# Side-chain swaps in a nanobody against an Acinetobacter baumannii FKBP-type isomerase

The target is an FKBP-type peptidyl-prolyl cis-trans isomerase from *Acinetobacter baumannii*. The site is a hydrophobic pocket lined with aromatic side chains and bordered by loops that mix polar and nonpolar residues.

Target sequence: SSLENNYYDIISMSYLFLSCTEIITKEGTGKQPTAQSIVKVHYEGRLINGQVFDSSYKRGQPVEFPLNQVIPGWTEGLQLMKEGGKATFFIPSNLAYGPQELPGIPANSTLIFDVELISVK

Starting nanobody (VHH) sequence: QVKLEESGGGSVQTGGSLRLTCAASGRTDSIFAMGWFRQAPGKEREFVSGILWDDGSTGYADSVKGRFTISRDNAKNTVDLQMNSLKPEDTAIYYCAADTASQLGWFTEGPDYWGQGTQVTVSS

This is the structural model for those sequences.
């Protein structure tokens, strides 16, 4: 589909330029986080092949994160959002886990997250 | 609350094998991921291997791939680390670790729960 084609173009640009890309899918109206904020989110993380490696929806509740204690792509991406918003992050491996293999995440993976920002503290 | 207790450490010669076990107790139904970290004298604690509680997906540090195998036993609430072809560089205190939320912070603040550690010594 044209949405799927856009994803592949974005993934290619993120990989080629080693930079995070963010698509705002719903504009929020509330607070905007800073790097020192605690954010409450729903999210789903997947590999470029579509395989899901983490999902707060499957756990049945949102998760809170201190924004300065997560992968750099999250720290950067959530600061561009406002409470009530939704976004998709395309995070190249250098802003994620790099060459480190983790459970469900092969080494050097580009990660895709759908994120709903519920609250900012 | 989650409590973690390691066992199986000890001394072996280069090329030997050891099996570490971590027994989890308490709110084990809330565990997202478990794994092993190690700390050699004078070095920072480093990731060794991890496993997702839900689907059993595994991950390994590059330095241990092909030599170490992580597994879990749902009936016993344990996670094992089978360590083969051990080298003197594997000498360290090995810590079991667990997190109930995610892996997003494992290399910043680290997992939420830690065991006491068990010594592994590999002699030449």

All structures are modeled, and every binding outcome is predicted from them, not measured. Residues are numbered sequentially along each chain, without an antibody numbering scheme.

In the starting design, CDR3 places binder Leu104 in the pocket among target Phe65, Val70, Ile71, Trp74 and Phe113. Binder Phe47, Leu52, Gln103 and Phe107 lie against the target loop running from Tyr97 to Ile105. Each mutant is compared with the reference, meaning the best design so far, which is initially the starting design.

## L52I+S102P

Predicted affinity falls sharply with L52I+S102P. In the reference, binder Leu52 in CDR2 rests on target Pro103, and binder Ser102 in CDR3 lies against target Phe65. The mutant cannot be placed reliably, so its contacts are unknown. Proline may distort the loop leading into the pocket, but the two swaps cannot be separated.

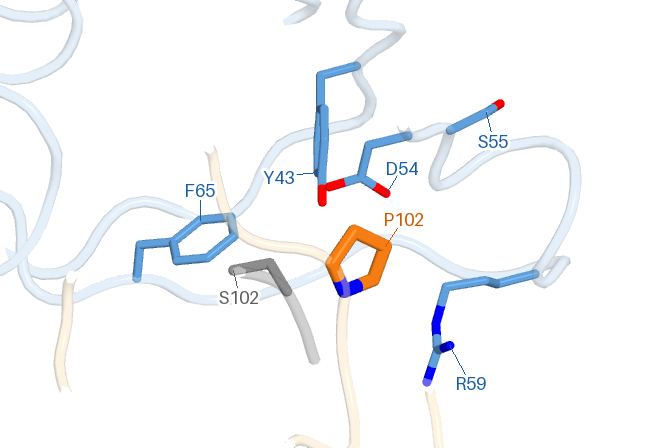
S102P is overlaid on the reference pose, with the old side chain gray, the new one orange and target residues including Asp54, Arg59 and Phe65 blue. In every panel, a dashed line is a polar contact in that particular model; the discussion ignores those that don't recur across predictions.

## G59F

G59F comes out far behind in the prediction. Binder Gly59 in CDR2 grazes target Glu101, Leu102 and Pro103, and with phenylalanine there the model finds no dependable binding mode. Glycine probably allows a close approach to this loop that a large ring obstructs.

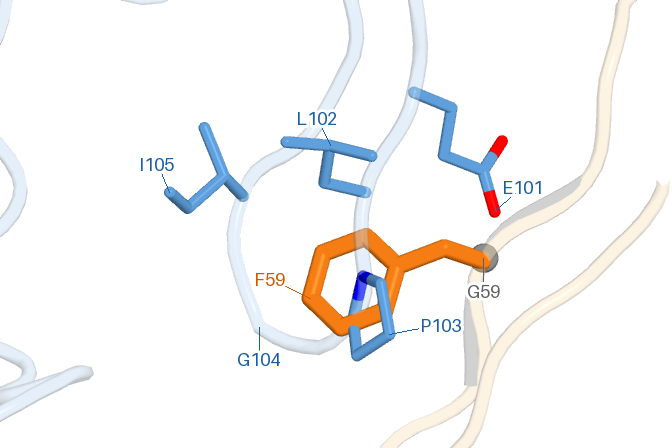
G59F is overlaid on the reference pose beside target Glu101 through Ile105.

## G105R

With G105R, predicted affinity rises greatly, and this mutant becomes the reference. Binder Gly105 in CDR3 only brushes target Gln69, whereas arginine lies across target Phe65, Gln69 and Val70 and hydrogen-bonds to Gln69. Its aliphatic stem can cover nonpolar surface at the pocket rim while its tip meets a polar partner. This apparently outweighs the lost packing of binder Phe32 on target Arg59 and of binder Gln103 on target Pro103.

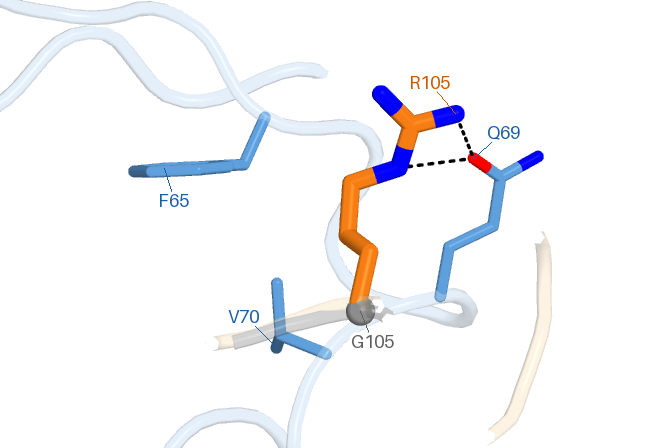
G105R is shown with target Phe65, Gln69 and Val70.

## S57V+F107H

The S57V+F107H mutant scores below the reference. In CDR2, valine settles against target Pro103, which binder Ser57 only skims. In CDR3, binder Phe107 contacts target Tyr97, Gln100 and Leu102; histidine keeps Tyr97 but trades the others for Val70 and Ile71. Binder Phe32 regains target Arg59, while binder Thr108 stops packing against target Gln69. A smaller, more polar ring may cover the loop less well, although neither swap is tested alone.

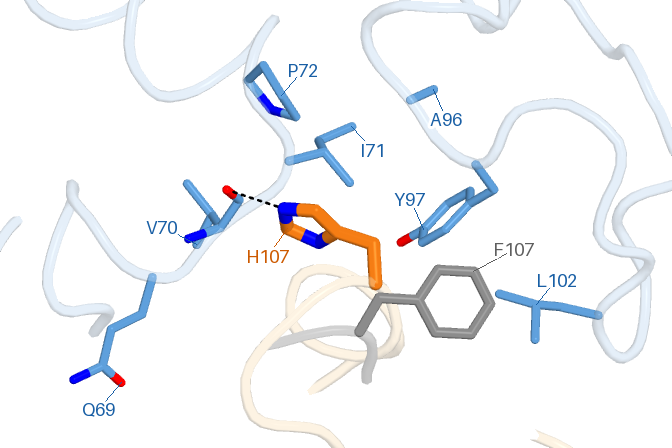
F107H is shown with target residues including Val70, Ile71, Tyr97 and Leu102.

## S102D

S102D is computed to be strongly unfavorable. Binder Ser102 sits against target Phe65, and the aspartate mutant yields no trustworthy complex. A likely reason is the cost of burying a charge beside an aromatic ring, perhaps compounded by repulsion from nearby target Asp54.

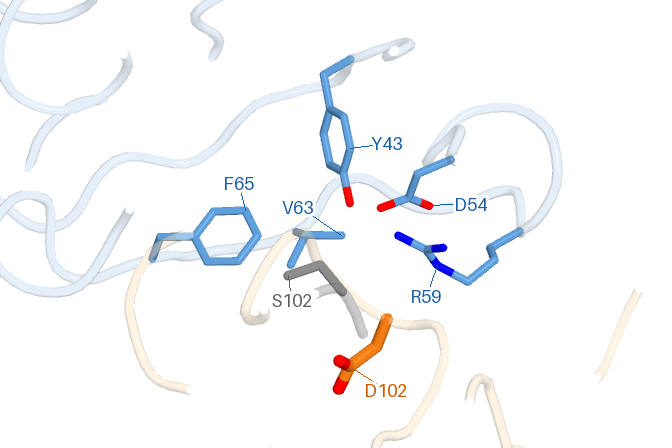
S102D is overlaid on the reference pose near target Tyr43, Asp54, Arg59, Val63 and Phe65.

## S57G

Predicted affinity is much lower for S57G. Serine and glycine at this CDR2 position both make only marginal contact with target Pro103 and Gly104, and binder Trp106 even gains a contact with Pro103. The contacts do not explain the result; one possibility is that serine helps maintain the shape of CDR2.

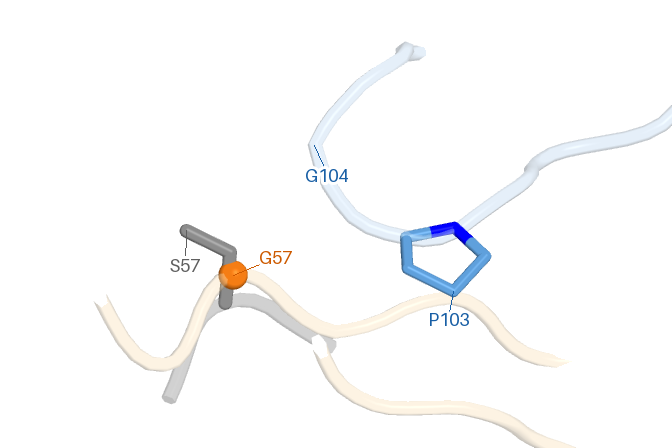
S57G is shown beside target Pro103 and Gly104.

## L52V

L52V comes out behind in the prediction. Valine retains the contact that binder Leu52 makes with target Pro103, and binder Ala101 gains one with target Phe65, so no lost partner accounts for the drop. The shorter, beta-branched side chain may simply fit the proline ring less closely.

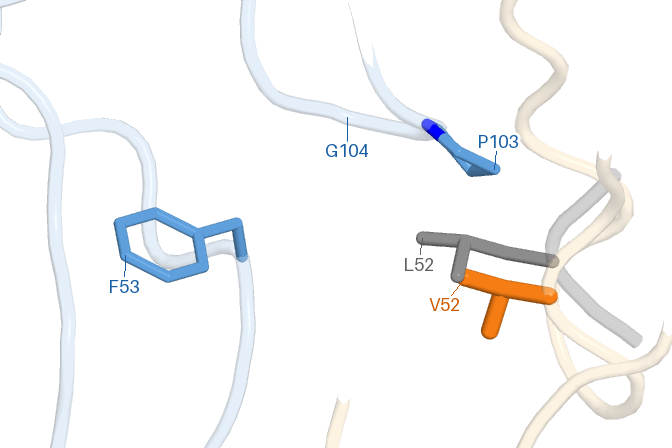
L52V is shown with target Phe53, Pro103 and Gly104.

## T58G+A101P

The T58G+A101P pair scores far below the reference. Before the swaps, binder Thr58 in CDR2 lightly touches target Glu101 through Gly104, and the backbone of binder Ala101 in CDR3 hydrogen-bonds to target Arg59. Afterward, the placement of the binder is uncertain. Glycine loosens a backbone and proline restricts it, so either swap could disturb its loop.

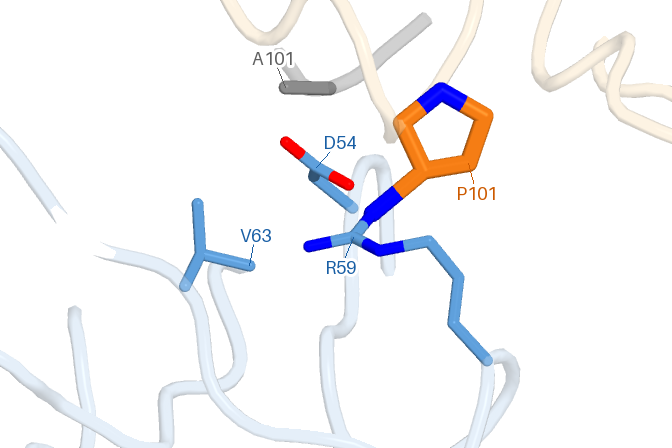
A101P is shown near target Asp54, Arg59 and Val63.

## T58S+Q103F

T58S+Q103F comes out ahead in the prediction, and both swaps join G105R in the reference. Binder Ser58, like threonine, stays at the fringe of the interface. In CDR3, phenylalanine gives up the hydrogen bond from binder Gln103 to the backbone of target Pro103, but keeps the backbone bond to target Tyr97. It also extends packing from target Leu102 to Tyr97 and Pro103, while binder Trp106 loses its contact with Leu102. An aromatic ring suits this nonpolar patch and plausibly explains the gain, though a contribution from T58S cannot be excluded.

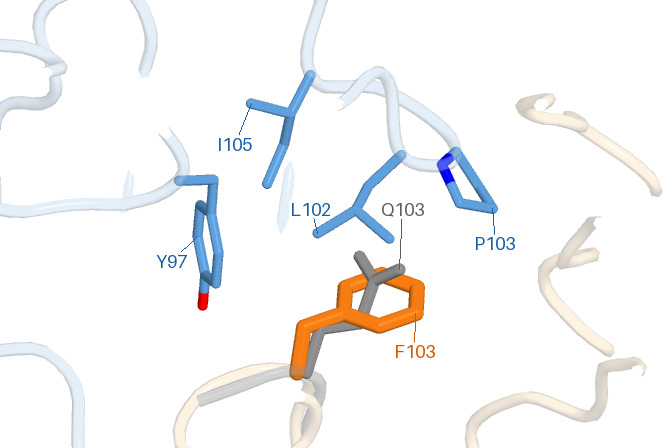
Q103F is shown with target Tyr97, Leu102, Pro103 and Ile105.

## G50R+S57I

For G50R+S57I, predicted affinity falls steeply. Binder Gly50 and Ser57, both in CDR2, have only glancing contact with target Pro103, and the mutant settles into no reliable arrangement. There may be too little room for arginine, or isoleucine may alter the loop; the pair does not distinguish these explanations.

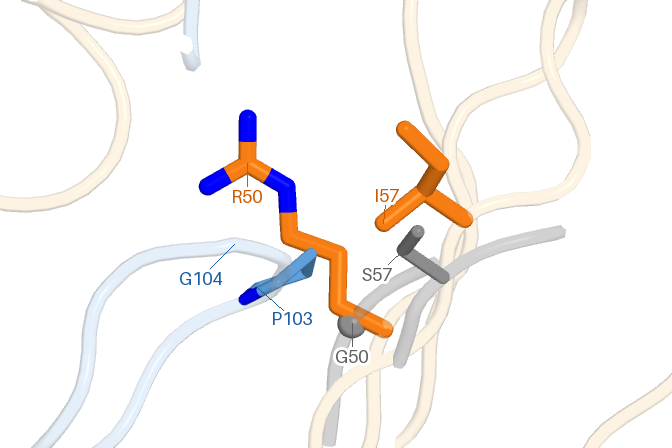
G50R and S57I are shown beside target Pro103 and Gly104.

## L52W+L104V

L52W+L104V is computed to be highly unfavorable. In the reference, binder Leu52 meets target Pro103, while binder Leu104 nestles among target Phe65, Val70, Ile71 and Trp74, its backbone hydrogen-bonded to Ile71 and Tyr97. No credible complex emerges for the mutant. Valine could underfill the pocket, tryptophan could crowd the target loop, or both.

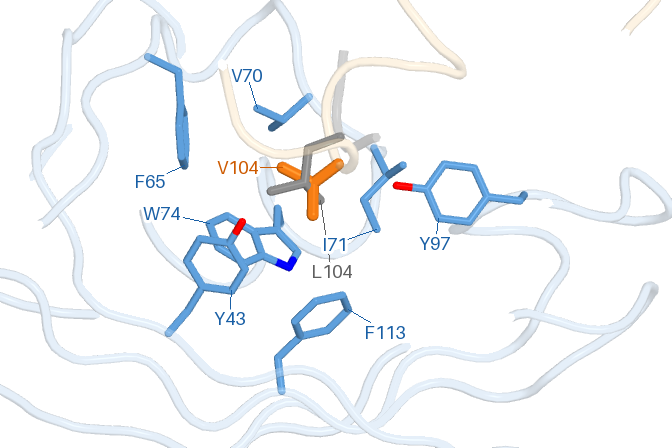
L104V is shown among target residues including Phe65, Val70, Ile71 and Trp74.

## S57I+G59R

Predicted affinity is far lower with S57I+G59R. Both CDR2 positions initially just skim the target loop. In the mutant, binder Arg59 forms a salt bridge with target Glu101, hydrogen-bonds to the backbone of Leu102 and Pro103, and touches Pro106, while binder Ile57 reaches target Gln51. However, the binder shifts, separating its Phe47 from target Gln100 and Leu102 and its Leu52 from target Pro103. The new polar bonds seem not to repay the lost packing.

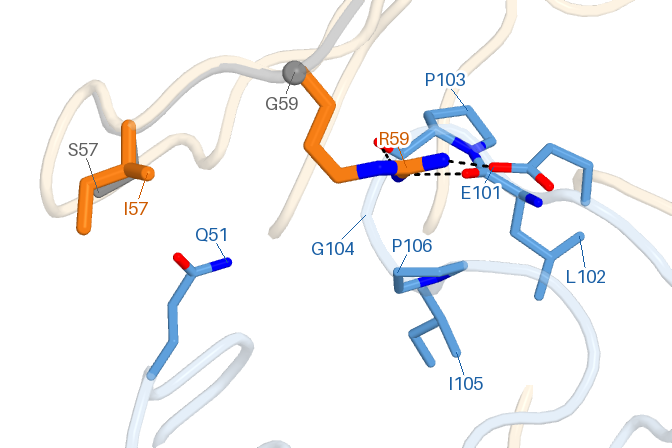
S57I and G59R are shown with the old binder overlaid on the new pose, near target Gln51 and Glu101 through Pro106.

## S58Y+S102Y

The S58Y+S102Y mutant comes out far behind in the prediction. Binder Tyr58 in CDR2 remains peripheral despite its size. In CDR3, binder Tyr102 contacts target Val63 where serine contacts Phe65, and binder Arg105 also loses Phe65. The added bulk may disrupt packing at the pocket rim, although neither swap is isolated.

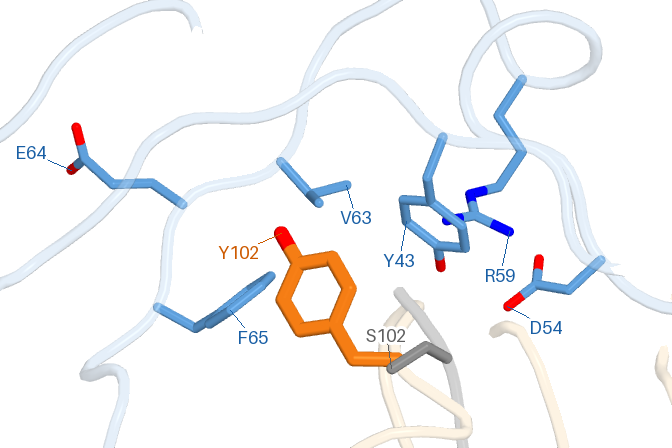
S102Y is shown with target residues including Val63, Glu64 and Phe65.

## L52F+F107G

L52F+F107G scores far below the reference. Binder Leu52 and Phe107 normally cover target Pro103 and the Tyr97, Gln100 and Leu102 patch, respectively, but the mutant model is too uncertain to assign contacts. Glycine removes an entire ring from CDR3, which probably leaves a gap, and the larger CDR2 side chain may add strain.

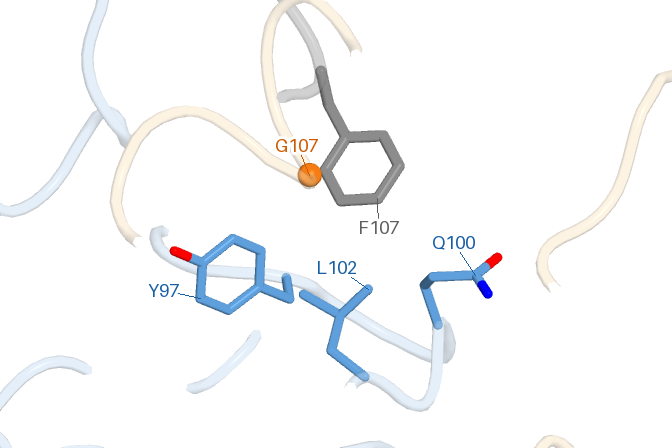
F107G is shown with target Tyr97, Gln100 and Leu102.

## L104F

Predicted affinity falls with L104F. Phenylalanine keeps the pocket contacts and backbone hydrogen bonds of binder Leu104 and also reaches target Tyr43 and Phe113. Binder Phe32 gains target Arg59 and binder Ala101 gains target Val63, but binder Arg105 loses target Phe65. The larger ring may fit only by displacing neighboring parts of CDR3, so a longer list of contacts need not mean a better fit.

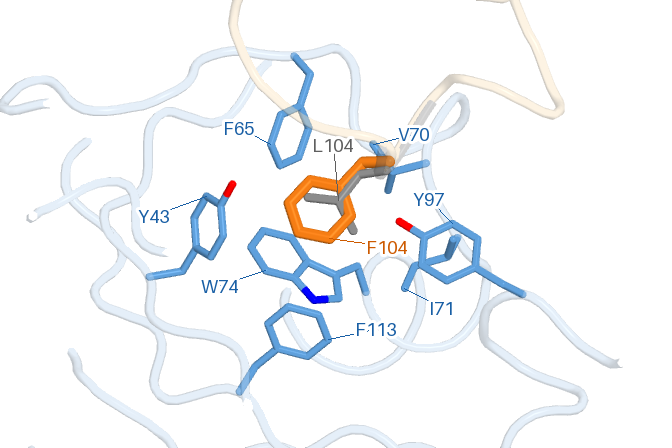
L104F is shown among target residues including Tyr43, Phe65, Trp74 and Phe113.

## F107W

F107W is computed to be very unfavorable. Tryptophan leaves target Tyr97, Gln100 and Leu102, the partners of binder Phe107, for target Ile71 and Pro72. New contacts from binder Leu104 to target Tyr43 and from binder Trp106 to target Leu102 do not compensate. Histidine also moves toward target Ile71, which suggests that this patch matches phenylalanine better than other aromatic rings.

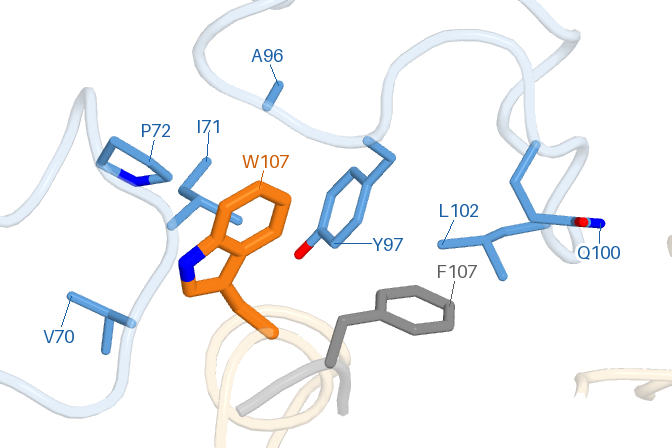
F107W is shown with target residues including Ile71, Pro72, Tyr97 and Leu102.

## Final design: T58S+Q103F+G105R

The best design overall carries T58S+Q103F+G105R. Its predicted affinity is far higher than that of the starting design, and its interface is modeled with confidence.

Final sequence: QVKLEESGGGSVQTGGSLRLTCAASGRTDSIFAMGWFRQAPGKEREFVSGILWDDGSSGYADSVKGRFTISRDNAKNTVDLQMNSLKPEDTAIYYCAADTASFLRWFTEGPDYWGQGTQVTVSS

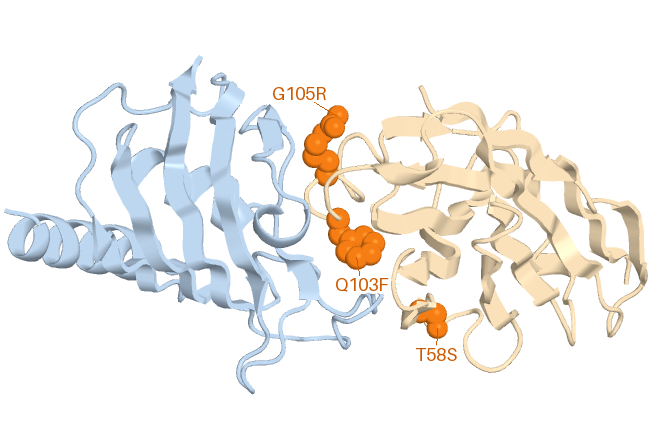
The final complex is shown with the target pale blue, the binder pale orange and the side chains changed by T58S+Q103F+G105R as orange spheres.

The predictions favor a CDR3 that fills the pocket and covers its rim. At binder position 104 they prefer leucine, with its backbone bonded to target Ile71 and Tyr97. Arginine at 105 supplies a long side chain with a polar tip for target Phe65 and Gln69. Phenylalanine at 107 covers target Tyr97 and Leu102, as does phenylalanine at 103, which is tested only together with Ser58. Outside CDR3, binder Phe47 and Leu52 provide nonpolar packing against the same loop, while binder Tyr60 and Lys65 hold target Glu101 through a backbone hydrogen bond and a salt bridge.

The predictions also favor keeping the binder's small Ser57, Gly59 and Ser102. They argue against glycine at 57, bulk at 59, negative charge at 102, shortening Leu52, and enlarging Leu104 or Phe107. Proline at 101 or 102 and large side chains at 50, 52, 58 or 102 are suspect as well, although that evidence comes only from paired swaps. New contacts are best avoided when they cost the existing packing on target Phe65 or the Tyr97 to Pro103 loop.